Redesigning a minibinder against chloramphenicol acetyltransferase

A tryptophan on a loop was the landmark of this site on bacterial chloramphenicol acetyltransferase, and two helices of the 93-residue starting minibinder leaned against it. All structures and binding outcomes here came from computer prediction, and none was measured.

Target sequence: MGKPSKDIIDINRWERKEHFAFFREFAEPFFGLSVNVECTGLYRDAKQRQQSFYLRYLHAIMEVVNSIDALRLRIEGEQVVRYHRIDVSATVLRSDHTFGFSYIPFSASFDTFVQQAQTEIQRVQQSRSLLPSNGQDNVVHFSAIPWVKFTSLSHARPFKGQDSCPKISVGKLYKQGEKWFLPISFHAHHALADGYHAGLFYQRVEAALNRSVYGDTE

Starting binder: SELEDMVEELEELAQQLQERAENGEPFTEEEISLLIQALEFVENFEEDNDFEDDDEDEEDLRFEFEFLADYLMFQFQGLLPDEVLEELRRFRN

Predicted structure:
């Protein structure tokens, strides 16, 4: 899998030019939401197909991230770039009992995504390095906390670094009524995205987490 | 219920394993043994109850347990003895 290509945004033509200039000067430029998202359809479908629900929802979330232009933008120095593909960096426990960070390329094919995830988890578990294999900006930082039904979540940020990657966390699966839910936290850099993009993210994630492989055509 | 207690035990175990990893501490033999016991318990429970469903609460607890087991398999697979990995594979199949 080669490095994803990127385009430089012409800021002078960019409709968010003034938002970018305004928010890039904030000491805490990230905004965040936590929303409980129904996942009934996807969870039952994954179980029926004997697939990992963790990888199913991770793939679905990353499919949504890749479908939203604003979530593919990154700040690199004085430029804004748009990556053609956003991959996932997730925490992985290693055989020496320390954390590593994975780099899992996104693929529209779920089977390919699974193979890449399994390969990368093994690589990280065999490595002593804290950092992922390539250290690219083209990621979402992802974590799972499946024992916590959180209602709010905060993320640590490098104070002086140029970190503009979205942060996504998923909590404890729970039932309410006849439906199953996952709390999903979403944080994004406000110079690159706003509440419209966060709303679109949750709308599309909810649709993806309730889509059956068979669909509604039958 | 026994399944509800086991789900809670598995949640506590998952949190303990995460904290050990974050502190650079090895997993203990007791923690690994408890994980094996939890996986074997649920595997045997599901086989015994597959013919007659069952109230809705048991189905819900199975979903919660499977969610945790699936997470544990992917998060900790490189830290687990081969016997645990084989149990996880049988559970997933």
């Amino acid at each position: 899998m080669g490095k994803p290509s990127k385009d430089i945004i012409d800021i002078n033509r960019w409709e968010r030019k003034e938002h970018f200039a305004f928010f890039r000067e904030f000491a805490e430029p990230f905004f965040g939401l936590s929303v409980n998202v129904e996942c009934t359809g996807l969870y039952r479908d994954a179980k029926q197909r004997q697939q990992s629900f963790y990888l199913r929802y991770l793939h679905a979330i990353m499919e949504v991230v890749n479908s939203i232009d604003a979530l593919r933008l990154r700040i690199e120095g004085e430029q804004v770039v748009r990556y053609h593909r956003i991959d996932v960096s997730a925490t992985v426990l290693r055989s020496d009992h320390t954390f590593g960070f994975s780099y899992i390329p996104f693929s529209a094919s779920f089977d390919t995504f699974v193979q890449q995830a399994q390969t990368e988890i093994q690589r990280v578990q065999q490595s002593r390095s804290l950092l992922p294999s390539n250290g690219q900006d083209n990621v979402v930082h992802f974590s799972a906390i499946p024992w916590v039904k959180f209602t709010s979540l905060s993320h640590a940020r490098p104070f002086k670094g140029q970190d503009s990657c979205p942060k996504i966390s998923v909590g404890k699966l729970y039932k309410q009524g006849e439906k199953w839910f996952l709390p999903i936290s979403f944080h994004a850099h406000h110079a690159l995205a706003d509440g419209y993009h966060a709303g679109l993210f949750y709308q599309r994630v909810e649709a993806a987490l309730n889509r059956s492989v068979y669909g509604d055509t039958e | 219920s026994e399944l509800e207690d086991m789900v809670e035990e598995l949640e506590e175990l998952a949190q303990q394993l995460q904290e050990r990893a974050e502190n650079g501490e090895p997993f203990t033999e007791e923690e690994i043994s408890l994980l094996i016991q939890a996986l074997e318990f649920v595997e045997n429970f599901e086989e015994d109850n597959d013919f007659e469903d069952d109230d809705e609460d048991e189905e819900d607890l199975r979903f919660e347990f499977e969610f945790l087991a699936d997470y544990l398999m992917f998060q900790f697979q490189g830290l687990l003895p081969d016997e645990v990995l084989e149990e996880l594979r049988r559970f997933r199949n």

That tryptophan was target W147. Binder helix 1 ran past it, while helix 3 laid aromatic side chains along target Y43, F53, Y54 and P146. Each step made one or more replacements in the reference, meaning the best binder so far, and was judged against it.

1. E to Q at position 64 changed a helix 3 residue that rested on target W180. Scoring placed its predicted binding above the starting design's, and it became the reference. The glutamine still lay on W180, but the pose shifted, and binder D60 gained a hydrogen bond to target Y43 and a salt bridge with target K47. Removing a nearby negative charge may have let D60 settle there.

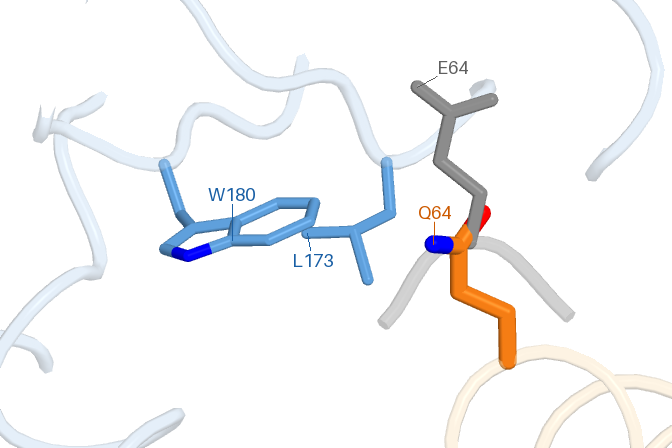
E to Q at position 64 near target L173 and W180, with the old side chain gray, the new one orange and target residues blue. Here and below, any dashes link polar atoms that lie close in one sampled model; the description keeps to bonds found in a majority of the models.

2. F to Y at position 67 came with Y to F at position 71, both in helix 3. F67 had touched target F53, Y54, Y57 and P146, and Y71 had touched target Y54, A144, P146 and W147. Modeling suggested that the binder gained affinity, and both were kept. Y67 exchanged P146 for target L173 and hydrogen-bonded to Y57, while F71 kept the same neighbors. A hydroxyl plausibly served better where it had a partner, though neither replacement was tested alone.

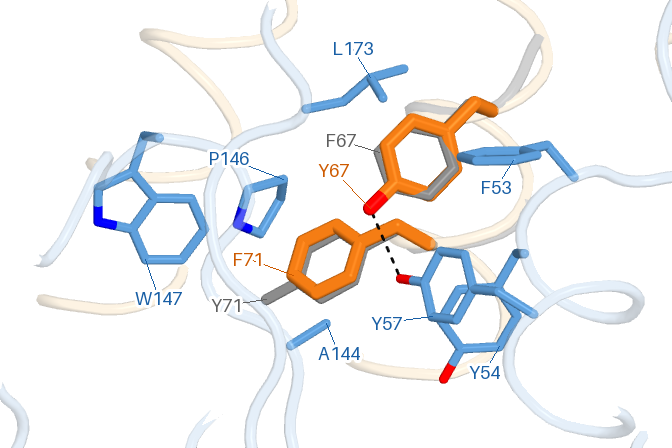
F to Y at position 67 and Y to F at position 71, among target F53, Y54, Y57 and W147.

3. A to G at position 14 removed a helix 1 methyl group that sat against target W147. The predicted affinity trailed that of the reference, so alanine stayed. Glycine only grazed the tryptophan, and binder E11 stopped packing against target W147 and K172. Looser packing and a more flexible helix may have been costly, at least in this version of the binder.

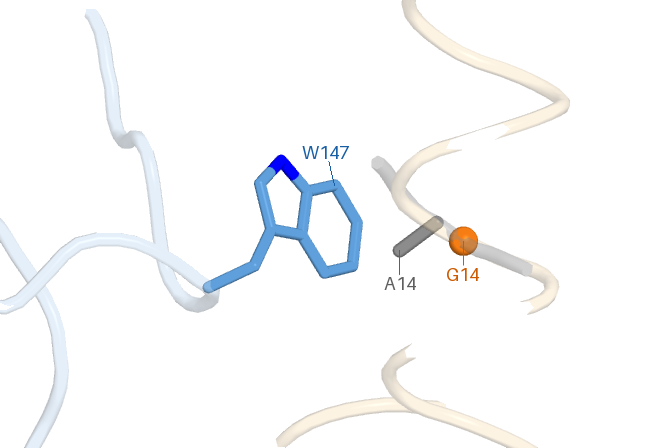
A to G at position 14, beside target W147.

4. D to L at position 60 and L to A at position 68 both altered helix 3. D60 had bonded to target Y43 and K47 and touched W180, while L68 lay on target P146. Predicted binding fell far below the reference, and the pair was dropped. No reliable bound arrangement emerged. Leucine cannot make aspartate's polar bonds and alanine offers less nonpolar surface, so either could have been responsible.

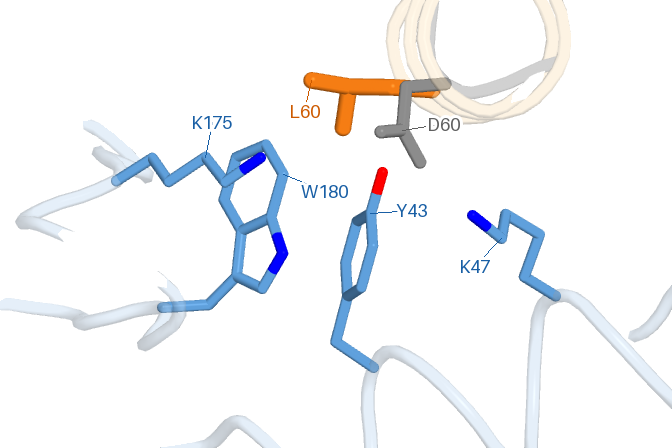
D to L at position 60, laid onto the reference pose near target Y43, K47, K175 and W180.

5. F to Y at position 63 added a hydroxyl to a helix 3 ring nestled among target Y43, A46, K47 and F53. In the model the binder retained about the same affinity, and the reference stood. Tyrosine kept those contacts and hydrogen-bonded to the target backbone at A46, K47, Q51 and F53. The new bonds perhaps only repaid the cost of taking the hydroxyl out of water.

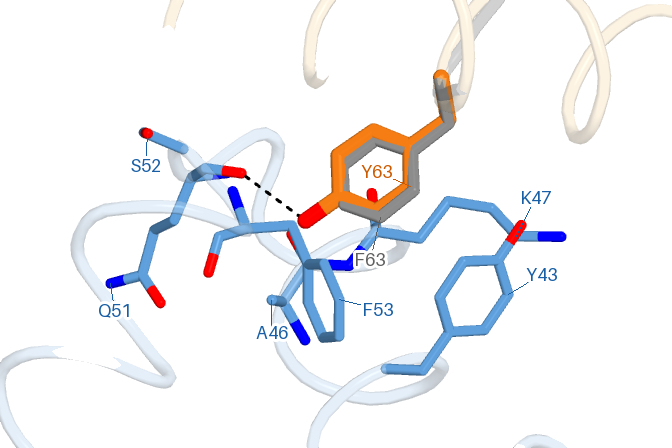
F to Y at position 63, among target Y43, A46, K47, Q51 and F53.

6. E to D at position 11 shortened a helix 1 side chain that had packed against target W147 and K172 and formed a salt bridge with the lysine. The expected affinity lagged far behind the reference, so glutamate stayed. Aspartate preserved the salt bridge but neither packing contact, and binder F71 lost target Y54. Charge alone was apparently insufficient without glutamate's reach.

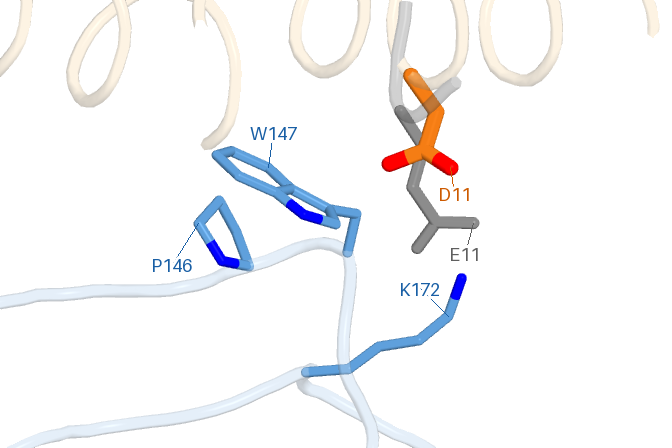
E to D at position 11, near target P146, W147 and K172.

7. G to T at position 24 accompanied Y to I at position 67. The loop glycine's backbone had hydrogen-bonded to target H97, and Y67 had sat among target F53, Y54, Y57 and L173. Scoring put predicted binding below the reference, and neither was kept. T24 rested against H97, while I67 reached only F53 and made no bond to Y57. A short, branched side chain probably underfilled this aromatic pocket, although the loop replacement may have contributed.

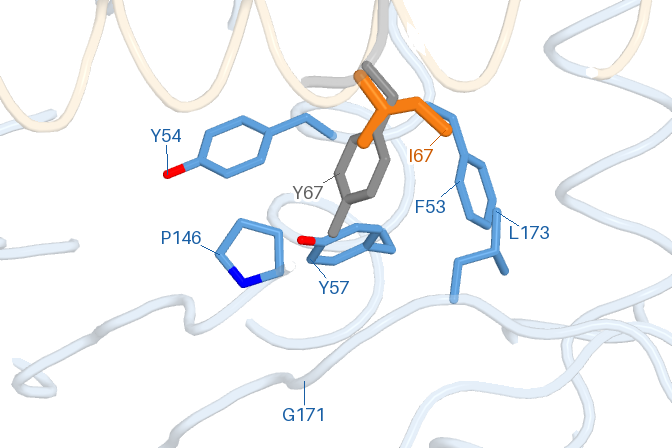
Y to I at position 67, among target F53, Y54, Y57 and L173.

8. D to V at position 70 replaced a helix 3 residue that hydrogen-bonded to target S52. Modeling suggested a large loss of affinity, and aspartate stayed. The variant could not be placed on the target with confidence. Valine's side chain cannot accept that hydrogen bond, and its branching suits helices poorly, either of which might explain the loss.

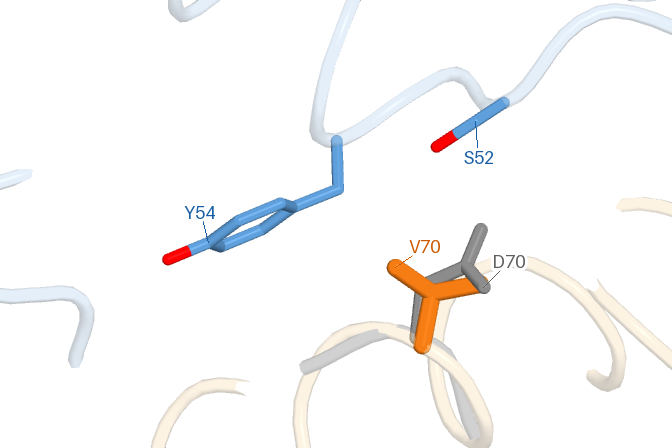
D to V at position 70, laid onto the reference pose beside target S52 and Y54.

9. F to L at position 74 was paired with D to E at position 82. F74, in helix 3, had touched target Y54, L55, A117 and I121, and D82, in helix 4, had formed a salt bridge with target R128. The computed affinity fell short of the reference, and the pair was set aside. Leucine lost A117, E82 found no lasting partner, and binder R89 lost its hydrogen bond to target Q125. The cost could have come from either position.

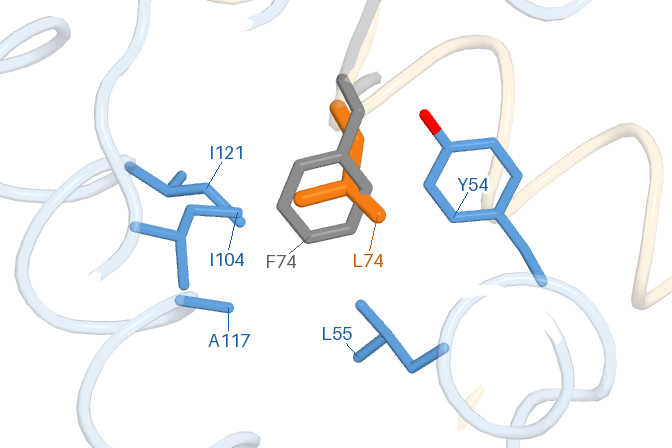
F to L at position 74, near target Y54, L55, A117 and I121.

10. This step combined Q to E at position 18, L to M at position 80 and R to N at position 92. Q18, in helix 1, had lain on target W147. In the binder's loops, L80 had brushed target R128, and R92 had brushed target S52, L55 and I121. Predicted binding landed far below the reference, which stood. E18 still met W147, the other two made no steady contact, and binder E11 lost its packing. The added charge may have unsettled helix 1, but the contacts did not clearly explain so large a drop.

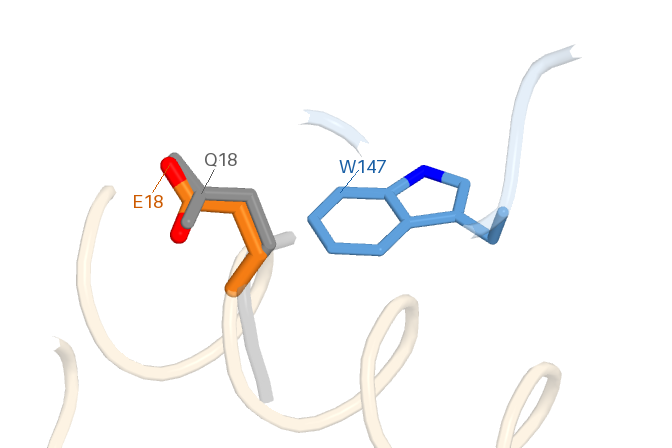
Q to E at position 18, beside target W147.

11. A to D at position 21, F to M at position 63 and R to P at position 89 came together. A21 had grazed target L93, F63 had filled the pocket by target Y43 and F53, and R89 had hydrogen-bonded to target Q125. Modeling indicated a severe loss of affinity, and all were discarded. No dependable pose remained. A charge beside leucine, a missing ring and a proline in helix 4 were all plausible causes.

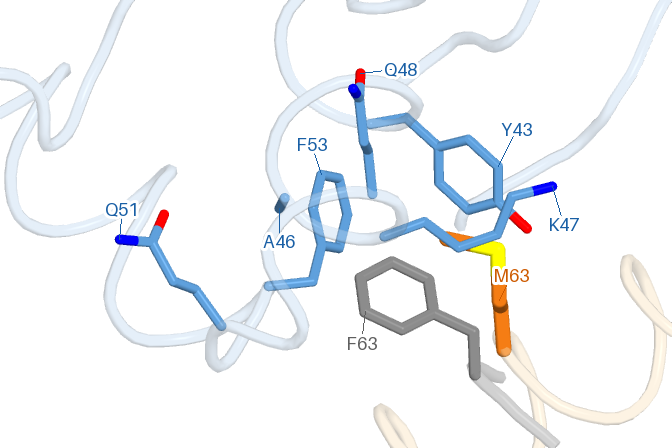
F to M at position 63, laid onto the reference pose among target Y43, A46, K47 and F53.

12. A to P at position 14 joined D to H at position 60. A14 had rested on target W147, and D60 had engaged target Y43, K47 and W180. The predicted affinity trailed the reference by a wide margin, and neither was adopted. The model found no convincing placement. Proline could have distorted helix 1, and histidine lacked the negative charge to pair with K47.

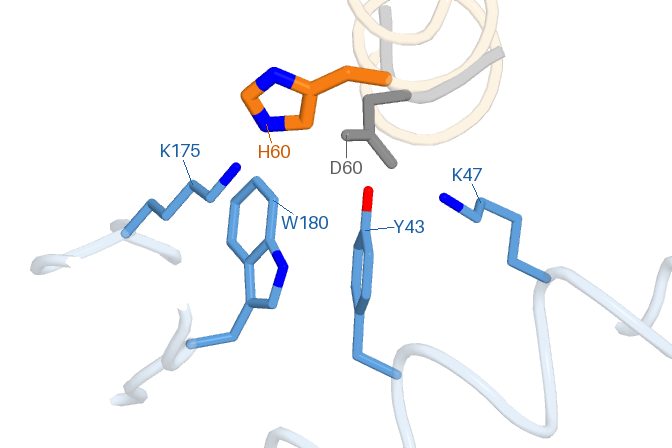
D to H at position 60, laid onto the reference pose near target Y43, K47, K175 and W180.

13. Next came E to D at position 12, L to I at position 39 and Q to G at position 77. The first two, in helices 1 and 2, had no lasting target contact, while Q77, late in helix 3, had hydrogen-bonded to target S102 and touched V124. Scoring placed predicted binding above the reference, and all three were carried forward. D12 and I39 stayed out of the interface, and G77 merely skimmed target Q125. The contacts did not explain the gain, though glycine may have relieved crowding.

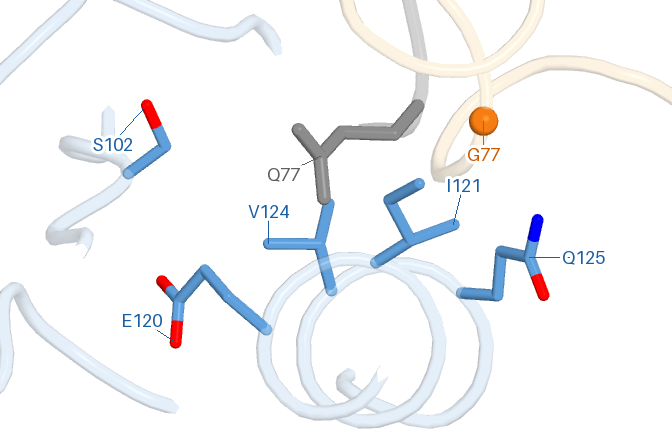
Q to G at position 77, near target S102, I121, V124 and Q125.

14. Q to R at position 16 came with G to A at position 78. Q16, in helix 1, had no steady target partner, and G78, in helix 3, lightly touched target V124. Modeling suggested essentially unchanged affinity, so the reference stood. R16 also went unpartnered, while A78 brushed target V92 through S95, V124 and R128. Such glancing contacts were presumably too light to matter.

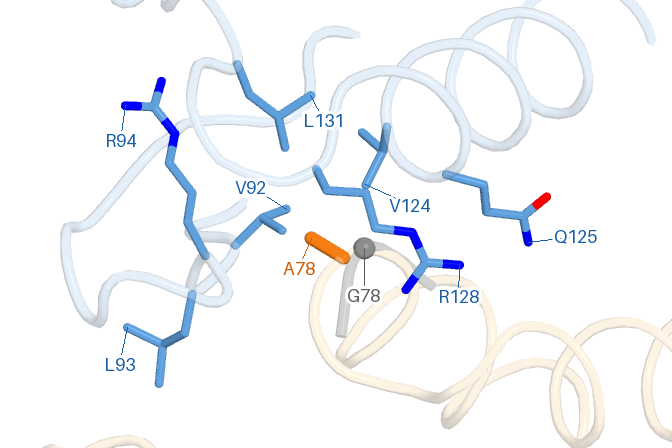
G to A at position 78, near target V92, L93, R94, V124 and R128.

15. This step made A to V at position 21, P to T at position 26 and Q to F at position 75. A21 had grazed target L93, the loop residue P26 had no steady contact, and Q75, in helix 3, had skimmed target T91 and V92. The expected affinity was far below that of the reference, and none was kept. V21 packed against L93, T26 brushed target H97, and F75 met target T91 and F99, with a backbone hydrogen bond to L93. Binder E11 lost its packing on target K172. The extra bulk may have strained the fit despite the added contacts.

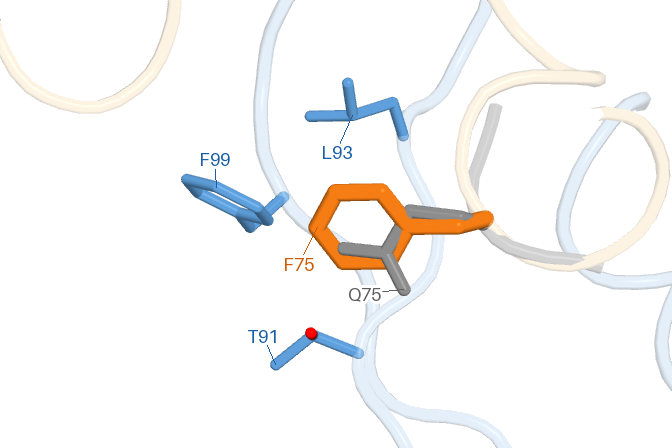
Q to F at position 75, beside target T91, L93 and F99.

16. F to W at position 74 and Q to Y at position 75 enlarged neighboring helix 3 residues. F74 had touched target Y54, L55, I104, A117 and I121, while Q75 only just reached target T91 and V92. Predicted binding came out far below the reference, and both were dropped. W74 kept the same partners, and Y75 lay against target L93 and W147, bonding backbone to backbone with L93. As in step 15, a ring at position 75 was suspect, though tryptophan might also have been too large.

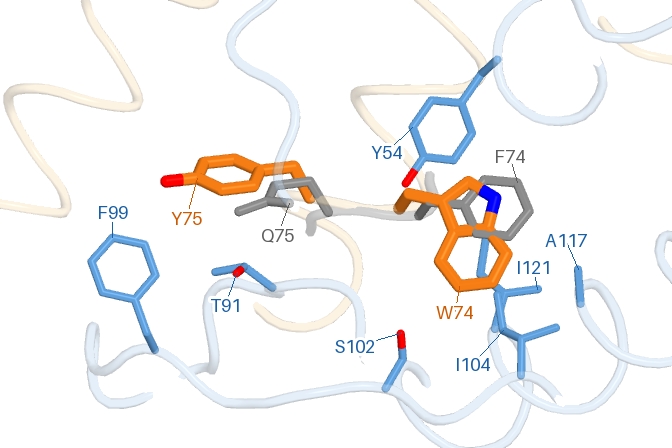
F to W at position 74 and Q to Y at position 75, near target Y54, T91, F99, I104 and I121.

17. A to G at position 14, Q to E at position 15 and F to L at position 74 were combined. A14 and Q15 had both rested on target W147, and F74 on target Y54, L55, I104, A117 and I121. Modeling suggested a gain in affinity, and this became the reference. G14 hardly reached W147, E15 stayed on it, and L74 gave up I104 and A117 but made a backbone hydrogen bond to target Q125. Binder Q18 and A21 gained target F99, and binder F27 gained target L93, although E11 lost its packing on target K172. Smaller side chains may have let the binder reseat. G14 and L74 had appeared in losing steps 3 and 9, so their effects probably depended on their company, perhaps E15 or the step 13 replacements.

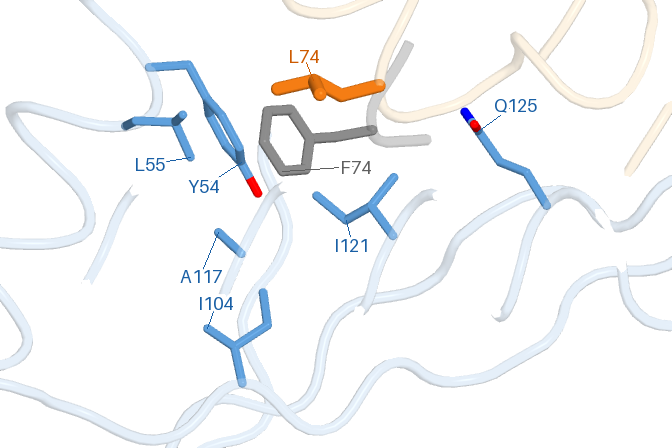
F to L at position 74, near target Y54, L55, I121 and Q125.

The step 17 design was the best overall, with predicted binding far better than the start. It carried D12, G14, E15, I39, Q64, Y67, F71, L74 and G77.

Final binder: SELEDMVEELEDLGEQLQERAENGEPFTEEEISLLIQAIEFVENFEEDNDFEDDDEDEEDLRFQFEYLADFLMLQFGGLLPDEVLEELRRFRN

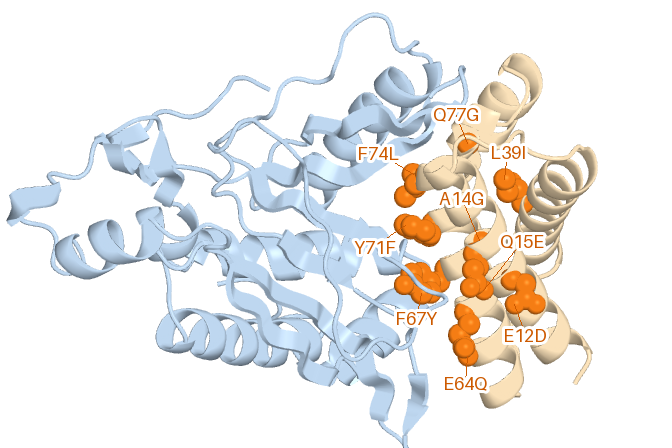
The final complex, with the target pale blue, the binder pale orange and side chains that differ from the start as orange spheres.

Overall, the predictions favored a binder whose helix 3 presented a largely aromatic face. That meant F or Y at position 63 by target Y43, tyrosine at 67 bonding to target Y57, phenylalanine at 71 by target P146 and W147, and leucine or phenylalanine at 74, depending on context. Around that face, they favored aspartate at 60 for target Y43 and K47, neutral glutamine at 64, and aspartate at 70 for target S52. In helix 1, they preferred glutamate at 11, long enough to lie on target W147 while pairing with K172.

The clearest things to avoid, each tested alone, were shortening binder E11 and putting valine at position 70. Losing the acid at 60, removing the rings at 63 or 67, adding a ring at 75 and placing proline in a helix also looked unfavorable, though each was seen only alongside other replacements. Extra contacts did not by themselves bring better predicted binding.